The target is molybdopterin converting factor, subunit 1, from Archaea.

Target sequence: MIRIRLMGVFAYLAKARELNVRIEDKKTVDEILREVIPRYDEFKEKIIFINGQPARGDAEVTDGDEIKVMPVLSGG

Starting antibody Fv, numbered sequentially along each chain: VH: EVKLQESGPSLVKPSQTLSLTCSVTGDSSTEKHWSWIRQFPGNRLEYMGFVYYRVYSSYNPSLKSRISITRDTSKNQYYLDLNSVTTEDTAVYYCANGNGIYWGQGTTVTVSS VL: DIELTQSPATLSVTPGNSVSISCRASQSVIQELGIYLFFWYQQKSHESPRLLIKYANTLLSGIPSRFSGSGSGTDFTLSINSVETEDLAVYFCQQITRLNDTFGGGTKLEIK

Predicted starting complex, target first:
């Protein structure tokens, strides 16, 4: 199980502040988040943490990881 | 290109369960957020809820005790079940993606004795 | 829930003139990170709704440039510059909260 904490507008789009997701194989953070956050790709920039550490969207996650994510201000 | 088509009964008796199917064709690999919206006589729109690709669903709080939105990945179909209907559930029912871009044609459901 | 009140309920206009449709929210529409989760739809007779504008002011591809959106907080406006006869429709606003999505009651645009 991977625990995902949603911040900002992502919590509104998903109607949840936290999701628990089972993964069966290795996935990147972006792959998982795209699967669980509606309209994820409409926000070009995101701030992502894996287990409290800053991460890029191409970082791989494994079972037991905790992800925190929020979109970055775009002005648009 | 994604195409959506609603199907199901046009007449349902009070206290029964309304069950509708949304059939999805075209490139569905990018469409993960499937929702149901209904339009009452007089044009008022109500968002009913969604199911998101194999992970979870979320429902309008006013319907939460009566509604279920599910999917069958093998058939590329999404379902609406609304329990214990009354005449106030008479509406046109649309399936749509969560982004509002793709809508079915709508199916009229009348709840009457 | 946030209630959306549209005004006017009906609007009649001569082609070539411009119109504005107002949508007022009972509470501030969420604005985090510079984004309003606020949308405008067009519904022609016997058709399903069509998304015109996302995030209050972003025009979707394929929608004529005579449509535009503006507003903030509780007050949002859809503007149609130089109305054309094919613009005959009912127009709806929509907002998204953590609990629910809600729509305005609609504004019917009639063409003289």
């Amino acid at each position: 199980m991977i625990r995902i904490r949603l911040m900002g507008v992502f919590a509104y789009l998903a109607k949840a502040r936290e999701l628990n997701v089972r993964i069966e194989d290795k996935k990147t953070v972006d792959e998982i988040l795209r699967e669980v956050i509606p309209r994820y790709d409409e926000f070009k920039e995101k701030i992502i943490f894996i287990n409290g550490q800053p991460a890029r969207g191409d970082a791989e996650v494994t079972d037991g990881d905790e992800i925190k994510v929020m979109p970055v201000l775009s002005g648009g | 290109e994604v195409k959506l088509q609603e199907s199901g009964p046009s007449l349902v008796k009070p206290s029964q369960t309304l069950s509708l199917t949304c059939s999805v064709t075209g490139d569905s690999s990018t469409e993960k957020h499937w929702s149901w919206i209904r339009q009452f006589p007089g044009n008022r729109l109500e968002y009913m809820g969604f199911v998101y690709y194999r992970v979870y669903s979320s429902y309008n709080p006013s319907l939460k005790s009566r509604i279920s939105i599910t999917r069958d990945t093998s058939k590329n179909q999404y379902y609406l079940d609304l329990n214990s209907v009354t005449t106030e559930d008479t509406a046109v029912y649309y399936c749509a993606n969560g982004n509002g871009i793709y809508w079915g044609q709508g199916t009229t459901v009348t709840v009457s004795s | 829930d946030i209630e959306l009140t549209q005004s006017p309920a009906t609007l009649s206009v001569t082609p070539g003139n411009s119109v504005s449709i107002s949508c007022r929210a009972s509470q501030s529409v969420i604005q985090e990170l510079g984004i309003y989760l606020f949308f405008w739809y067009q519904q022609k007779s016997h058709e399903s709704p069509r998304l015109l504008i996302k995030y209050a002011n972003t025009l979707l591809s394929g929608i004529p440039s005579r449509f535009s959106g503006s507003g903030s907080g509780t007050d949002f406006t859809l503007s149609i510059n130089s109305v054309e006869t094919e613009d005959l429709a009912v127009y709806f606003c929509q907002q998204i909260t953590r609990l629910n999505d809600t729509f305005g009651g609609g504004t019917k645009l009639e063409i003289k």

All structures here are modeled, and every effect on binding is a prediction drawn from them rather than a measurement.

The first trial makes two changes in the light chain, I30F in CDR-L1 and R98I in CDR-L3. The starting design has no reliable placement on the target, so neither old residue has contacts to describe. The pair is predicted to improve binding greatly, and the variant becomes the parent. Light F30 now rests against target G8, V9 and Y12, while light I98 lies against A11, Y12, K15 and R17. An aromatic ring and a branched hydrocarbon plausibly suit the nonpolar surface around Y12, and removing the arginine may relieve repulsion from K15 and R17. The gain belongs to the two changes together.

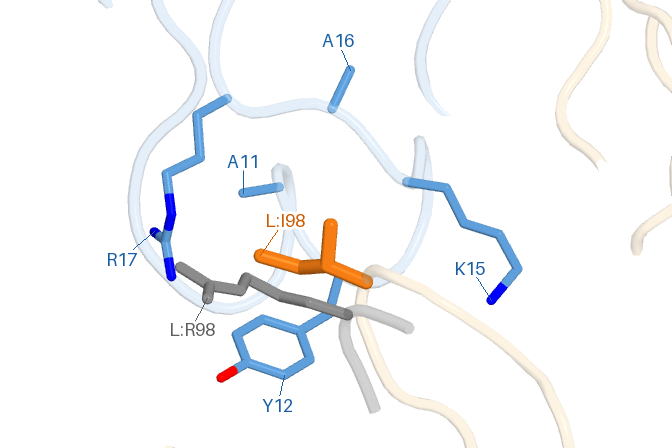
Light R98I beside target A11, Y12, K15, A16 and R17, with the old side chain gray, the new one orange and target residues blue. These views use one predicted model apiece and draw its polar contacts as dashes; the text counts only contacts that most of the models share.

The second trial combines light F30Y with light K54Y. In the parent, F30 covers target G8, V9 and Y12, and the framework residue K54 forms a salt bridge with target E42. Binding is predicted to be severely impaired, and the parent stays. The variant has no dependable pose from which to read contacts. Tyrosine cannot supply the lysine's charge, and a hydroxyl at position 30 may be awkward to bury, so either change could be responsible.

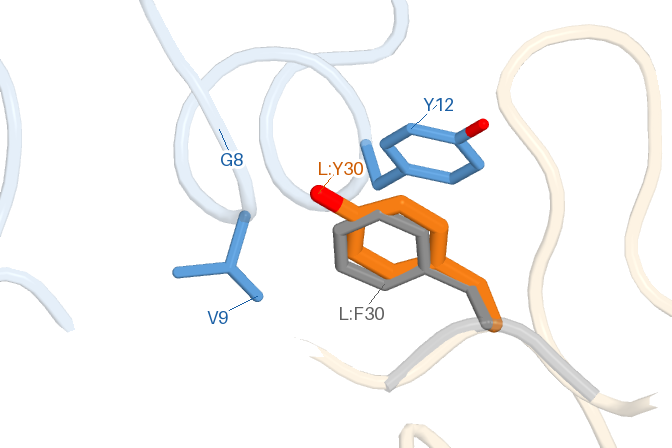
Light F30Y with target G8, V9 and Y12.

Next come light F39K and light I98M. F39, in CDR-L1, lies against target R39, and I98 occupies the patch from A11 to R17. The changes are predicted to impair binding sharply and are dropped. With the placement now uncertain, the reasons are conjecture: lysine would put a positive charge next to an arginine, and flexible methionine may fit less snugly than isoleucine.

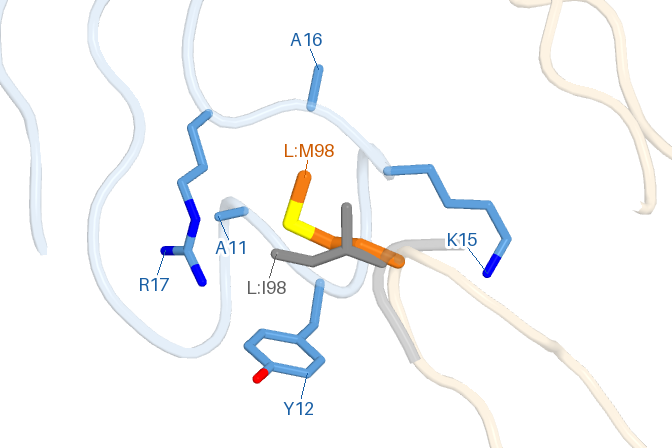
Light I98M, overlaid on the parent's pose, with target A11, Y12, K15, A16 and R17.

The fourth trial pairs heavy N99S with light I98E. Heavy N99, in CDR-H3, contacts target R39 and makes a backbone hydrogen bond to it, while light I98 touches A11, Y12, K15 and R17. A large loss of binding is predicted, and no convincing complex emerges. Glutamate might seem a match for K15 and R17, but this position also faces alanine and tyrosine, where burying a charge is probably costly. The shorter serine may also give up contact with R39.

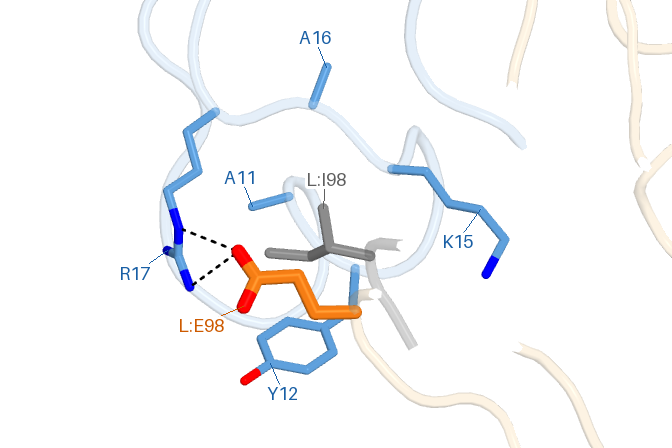
Light I98E with target A11, Y12, K15, A16 and R17.

In the fifth trial, light F30Y accompanies light D101G. F30 sits by target V9 and Y12, and D101, in CDR-L3, forms a salt bridge with target K15. This combination is predicted to impair binding heavily, leaving the pose unresolved. Glycine removes the charged partner of K15 and may loosen the loop. Both variants carrying F30Y also remove a salt bridge, so the cost of the tyrosine itself remains unknown.

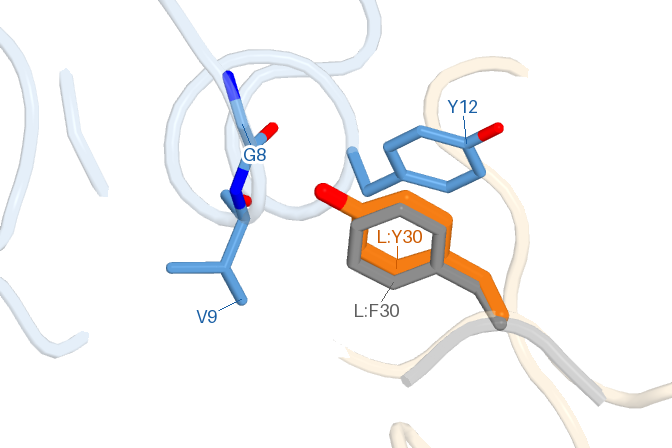
Light F30Y, overlaid on the parent's pose, with target G8, V9 and Y12.

The sixth trial introduces heavy Y56R and light D101N. Heavy Y56, in CDR-H2, hydrogen bonds to the backbone of target K15 and touches A16 and L19, while light D101 pairs with the K15 side chain. Predicted binding falls steeply, and the model no longer settles on a placement. Asparagine keeps the shape of aspartate without its charge, and arginine adds a positive charge nearby. Together they probably make the surface less welcoming to K15.

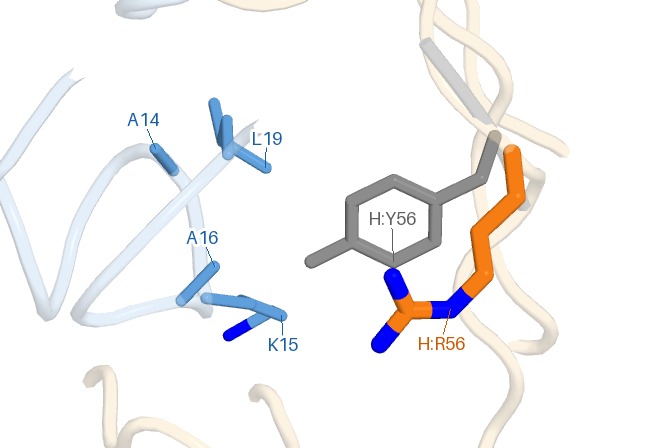
Heavy Y56R with target A14, K15, A16 and L19.

Light N100W and light D101W follow, side by side in CDR-L3. N100 only grazes target K15, whereas D101 holds it in a salt bridge. The two tryptophans are predicted to impair binding greatly and yield no trustworthy pose. Their bulk may crowd the loop, and the charge pair is again removed. All three replacements of D101 fare poorly, which suggests that its charge matters, although none is tested alone.

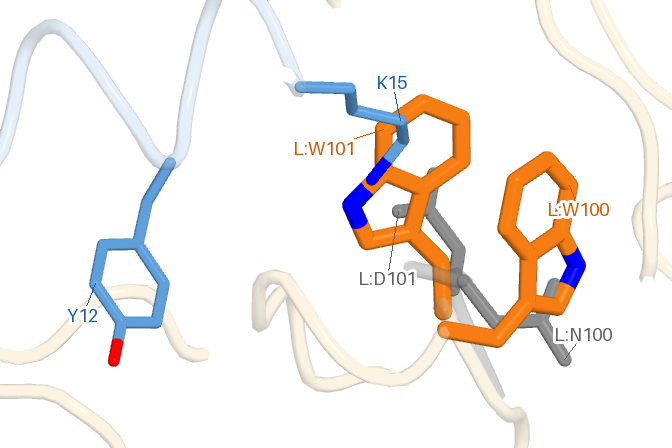
Light D101W and N100W, overlaid on the parent's pose, with target Y12 and K15.

The eighth trial makes light F30V and light T97W. F30 spans target G8, V9 and Y12, and T97, in CDR-L3, makes a backbone hydrogen bond to K15. Here the prediction is for much weaker binding, so the parent is kept. No reliable structure shows why. Valine may be too small to cover the patch, and tryptophan may displace the backbone that meets K15.

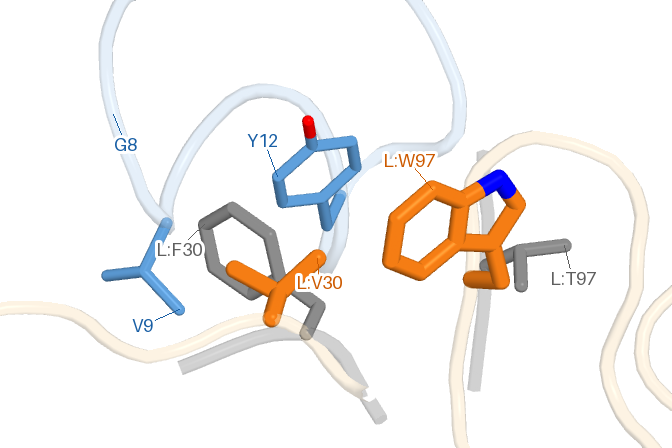
Light F30V and T97W with target G8, V9 and Y12.

The ninth trial joins heavy Y52R, in CDR-H2, with light G34S, in CDR-L1. Heavy Y52 leans on target L19, and light G34 just brushes L73. The changes are predicted to improve binding substantially, and both pass into a new parent. Heavy R52 keeps the L19 contact, reaches V36, and hydrogen bonds to the backbone of A14 and V36. Arginine suits such a site because its hydrocarbon stem can lie on nonpolar residues while its tip donates to backbone carbonyls.

Nearby, heavy H33 gains contact with target I37 and a hydrogen bond to the R34 backbone, and heavy R54 gains one to the R22 backbone, though heavy Y56 leaves L19. Light S34 only skims S74. The arginine is therefore the likelier source of the gain, but the trial does not separate the two.

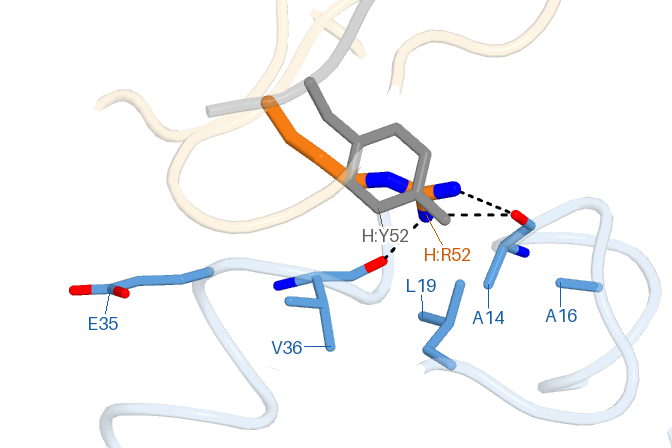
Heavy Y52R with target A14, A16, L19, E35 and V36.

The tenth trial tests heavy R52I with light L37F. Heavy R52 bridges the backbone of target A14 and V36, and light L37, in CDR-L1, nestles against V9 and Y12. Binding is predicted to suffer badly, and the pose becomes uncertain. Isoleucine cannot make the arginine's side-chain hydrogen bonds, and phenylalanine may be too large for the space that leucine fills.

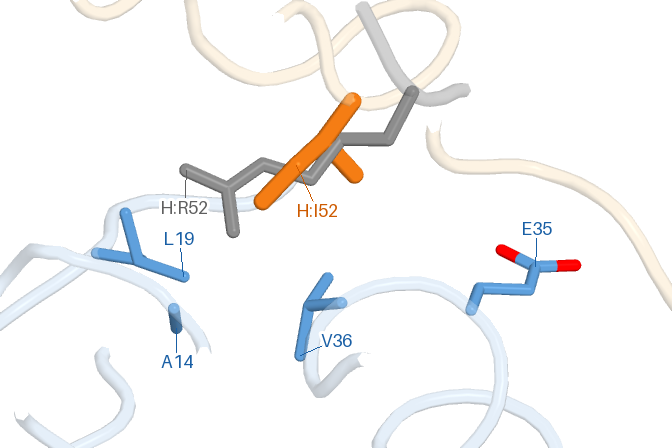
Heavy R52I with target A14, L19, E35 and V36.

Heavy H33F and heavy R52K make up the eleventh trial. H33, in CDR-H1, hydrogen bonds to the target R34 backbone and touches E35, I37 and P38, while R52 engages A14, L19 and V36. The pair is predicted to impair binding strongly and is set aside. F33 touches E35 through P38 but lacks the hydrogen bond. K52 retains the bond to A14 and loses L19 and V36. Heavy S58 gains contact with K15, but heavy R54 loses its salt bridge to D25 and its contact with I32, and light I98 leaves A16. Positive charge alone seems not to reproduce the reach and branched tip of arginine.

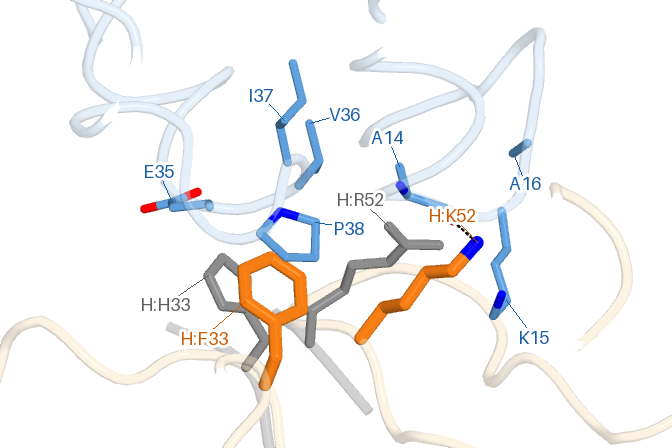
Heavy H33F and R52K with target A14, K15, A16, E35, V36, I37 and P38.

The twelfth trial brings heavy H33Q and light L33N. The histidine bonds to the target R34 backbone and lies along E35, I37 and P38, and the leucine, in CDR-L1, touches L73. These changes are predicted to improve binding, and the variant takes over as parent. Heavy Q33 hydrogen bonds to the backbone of both R34 and E35 and keeps P38, while light N33 still meets L73. The flexible amide of glutamine may satisfy the exposed backbone at this helix end better than a ring does, though the light-chain change could also contribute.

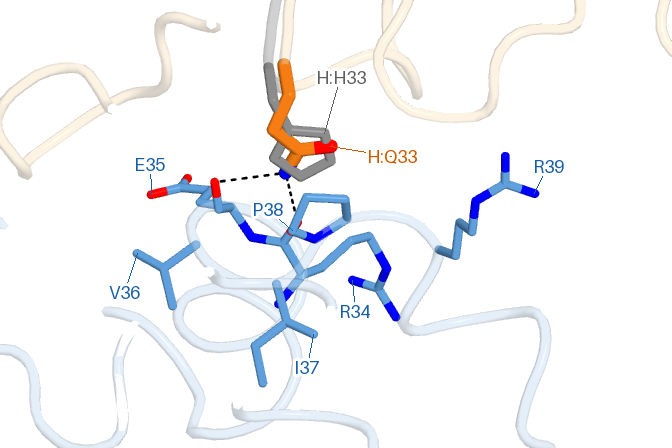
Heavy H33Q with target R34, E35, V36, I37, P38 and R39.

The thirteenth trial combines heavy R52V with light N57S. Heavy R52 contacts target A14, L19 and V36, whereas light N57, in CDR-L2, has no lasting contact. The predicted result is a large impairment. V52 touches only V36, and S57 stays clear of the target. Heavy F50 loses P38, and heavy R54 loses V21 and its bond to the R22 backbone. Heavy Y56 picks up a bond to the A14 backbone and light K54 packs against E42, apparently without compensating. As with isoleucine and lysine, the likely cause is loss of the arginine's bridge between A14 and V36.

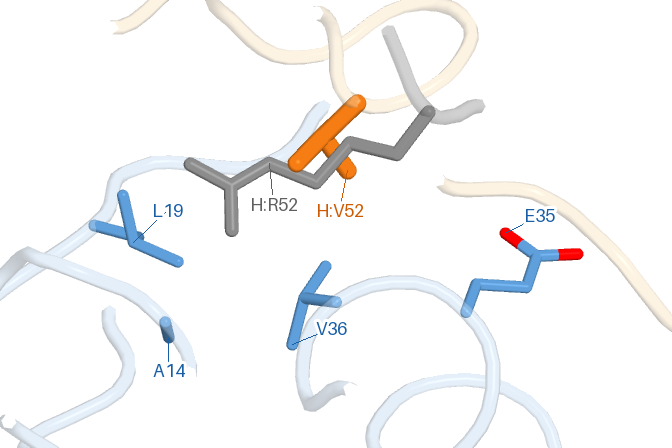
Heavy R52V with target A14, L19, E35 and V36.

In the fourteenth trial, the changes are heavy E31S and heavy Y53S. E31, in CDR-H1, makes no consistent contact, and Y53, in CDR-H2, rests on target E35. Predicted binding is essentially unchanged, and the parent stands. S31 remains uninvolved, while S53 hydrogen bonds to E35, perhaps an even exchange for the ring's packing.

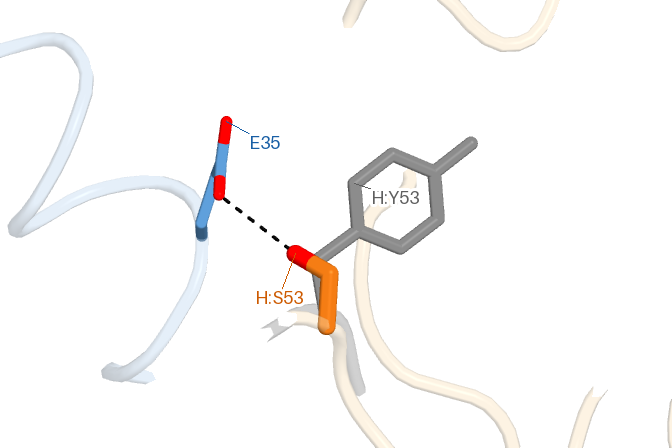
Heavy Y53S with target E35.

The fifteenth trial makes light F38L and light N100T. F38, in CDR-L1, has no steady hold on the target, and N100 lightly touches K15. The changes are predicted to leave binding about the same and are not kept. L38 stays off the target and T100 grazes K15 much as before, so both positions appear peripheral.

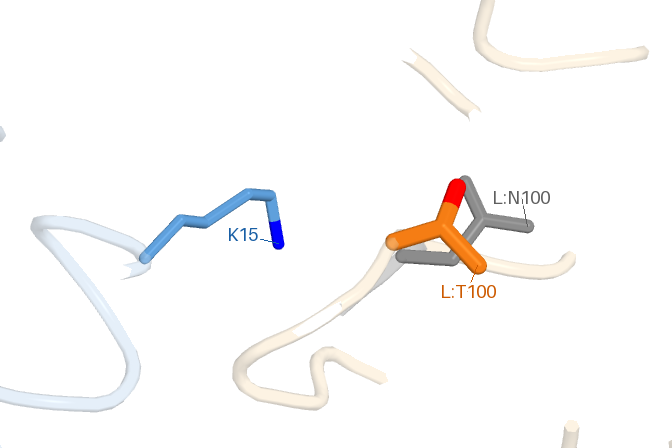
Light N100T with target K15.

The best design overall is the one from the twelfth trial. It carries light I30F, L33N, G34S and R98I with heavy H33Q and Y52R, has a well-defined modeled interface, and is predicted to bind far better than the starting design.

Final sequences: VH: EVKLQESGPSLVKPSQTLSLTCSVTGDSSTEKQWSWIRQFPGNRLEYMGFVRYRVYSSYNPSLKSRISITRDTSKNQYYLDLNSVTTEDTAVYYCANGNGIYWGQGTTVTVSS VL: DIELTQSPATLSVTPGNSVSISCRASQSVFQENSIYLFFWYQQKSHESPRLLIKYANTLLSGIPSRFSGSGSGTDFTLSINSVETEDLAVYFCQQITILNDTFGGGTKLEIK

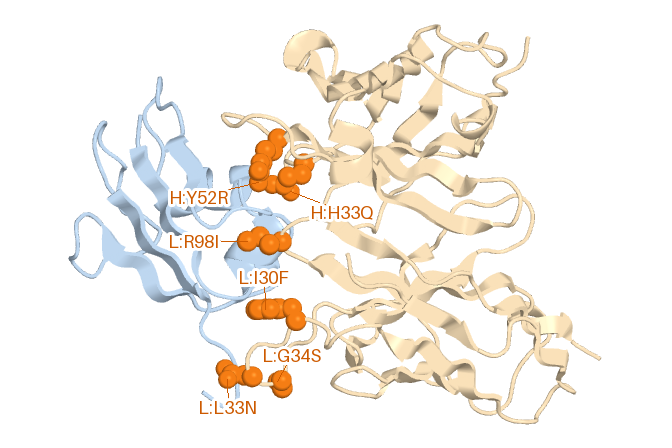
The whole final complex, with the target pale blue, the binder pale orange and side chains that differ from the start shown as orange spheres.

Against this target, the predictions favor nonpolar cover for the surface around V9, A11 and Y12, supplied by light F30, L37 and I98. They favor hydrogen-bond donors facing exposed backbone: arginine at heavy 52 for A14 and V36, and glutamine at heavy 33 for R34 and E35. Complementary charges complete the modeled interface, with light D101 meeting target K15, light K54 meeting E42, and heavy R54 meeting D25 and E35. Light F39 and heavy N99 lie against target R39.

Because every change comes paired with another, the cautions for single positions are inferences. The predictions argue against replacing heavy R52, even with lysine, against removing salt bridges, and against putting charge at light 98 or tryptophan into CDR-L3 near K15. Heavy 31 and 53 and light 38 and 100 appear to tolerate the modest or smaller side chains tried there, with no predicted gain.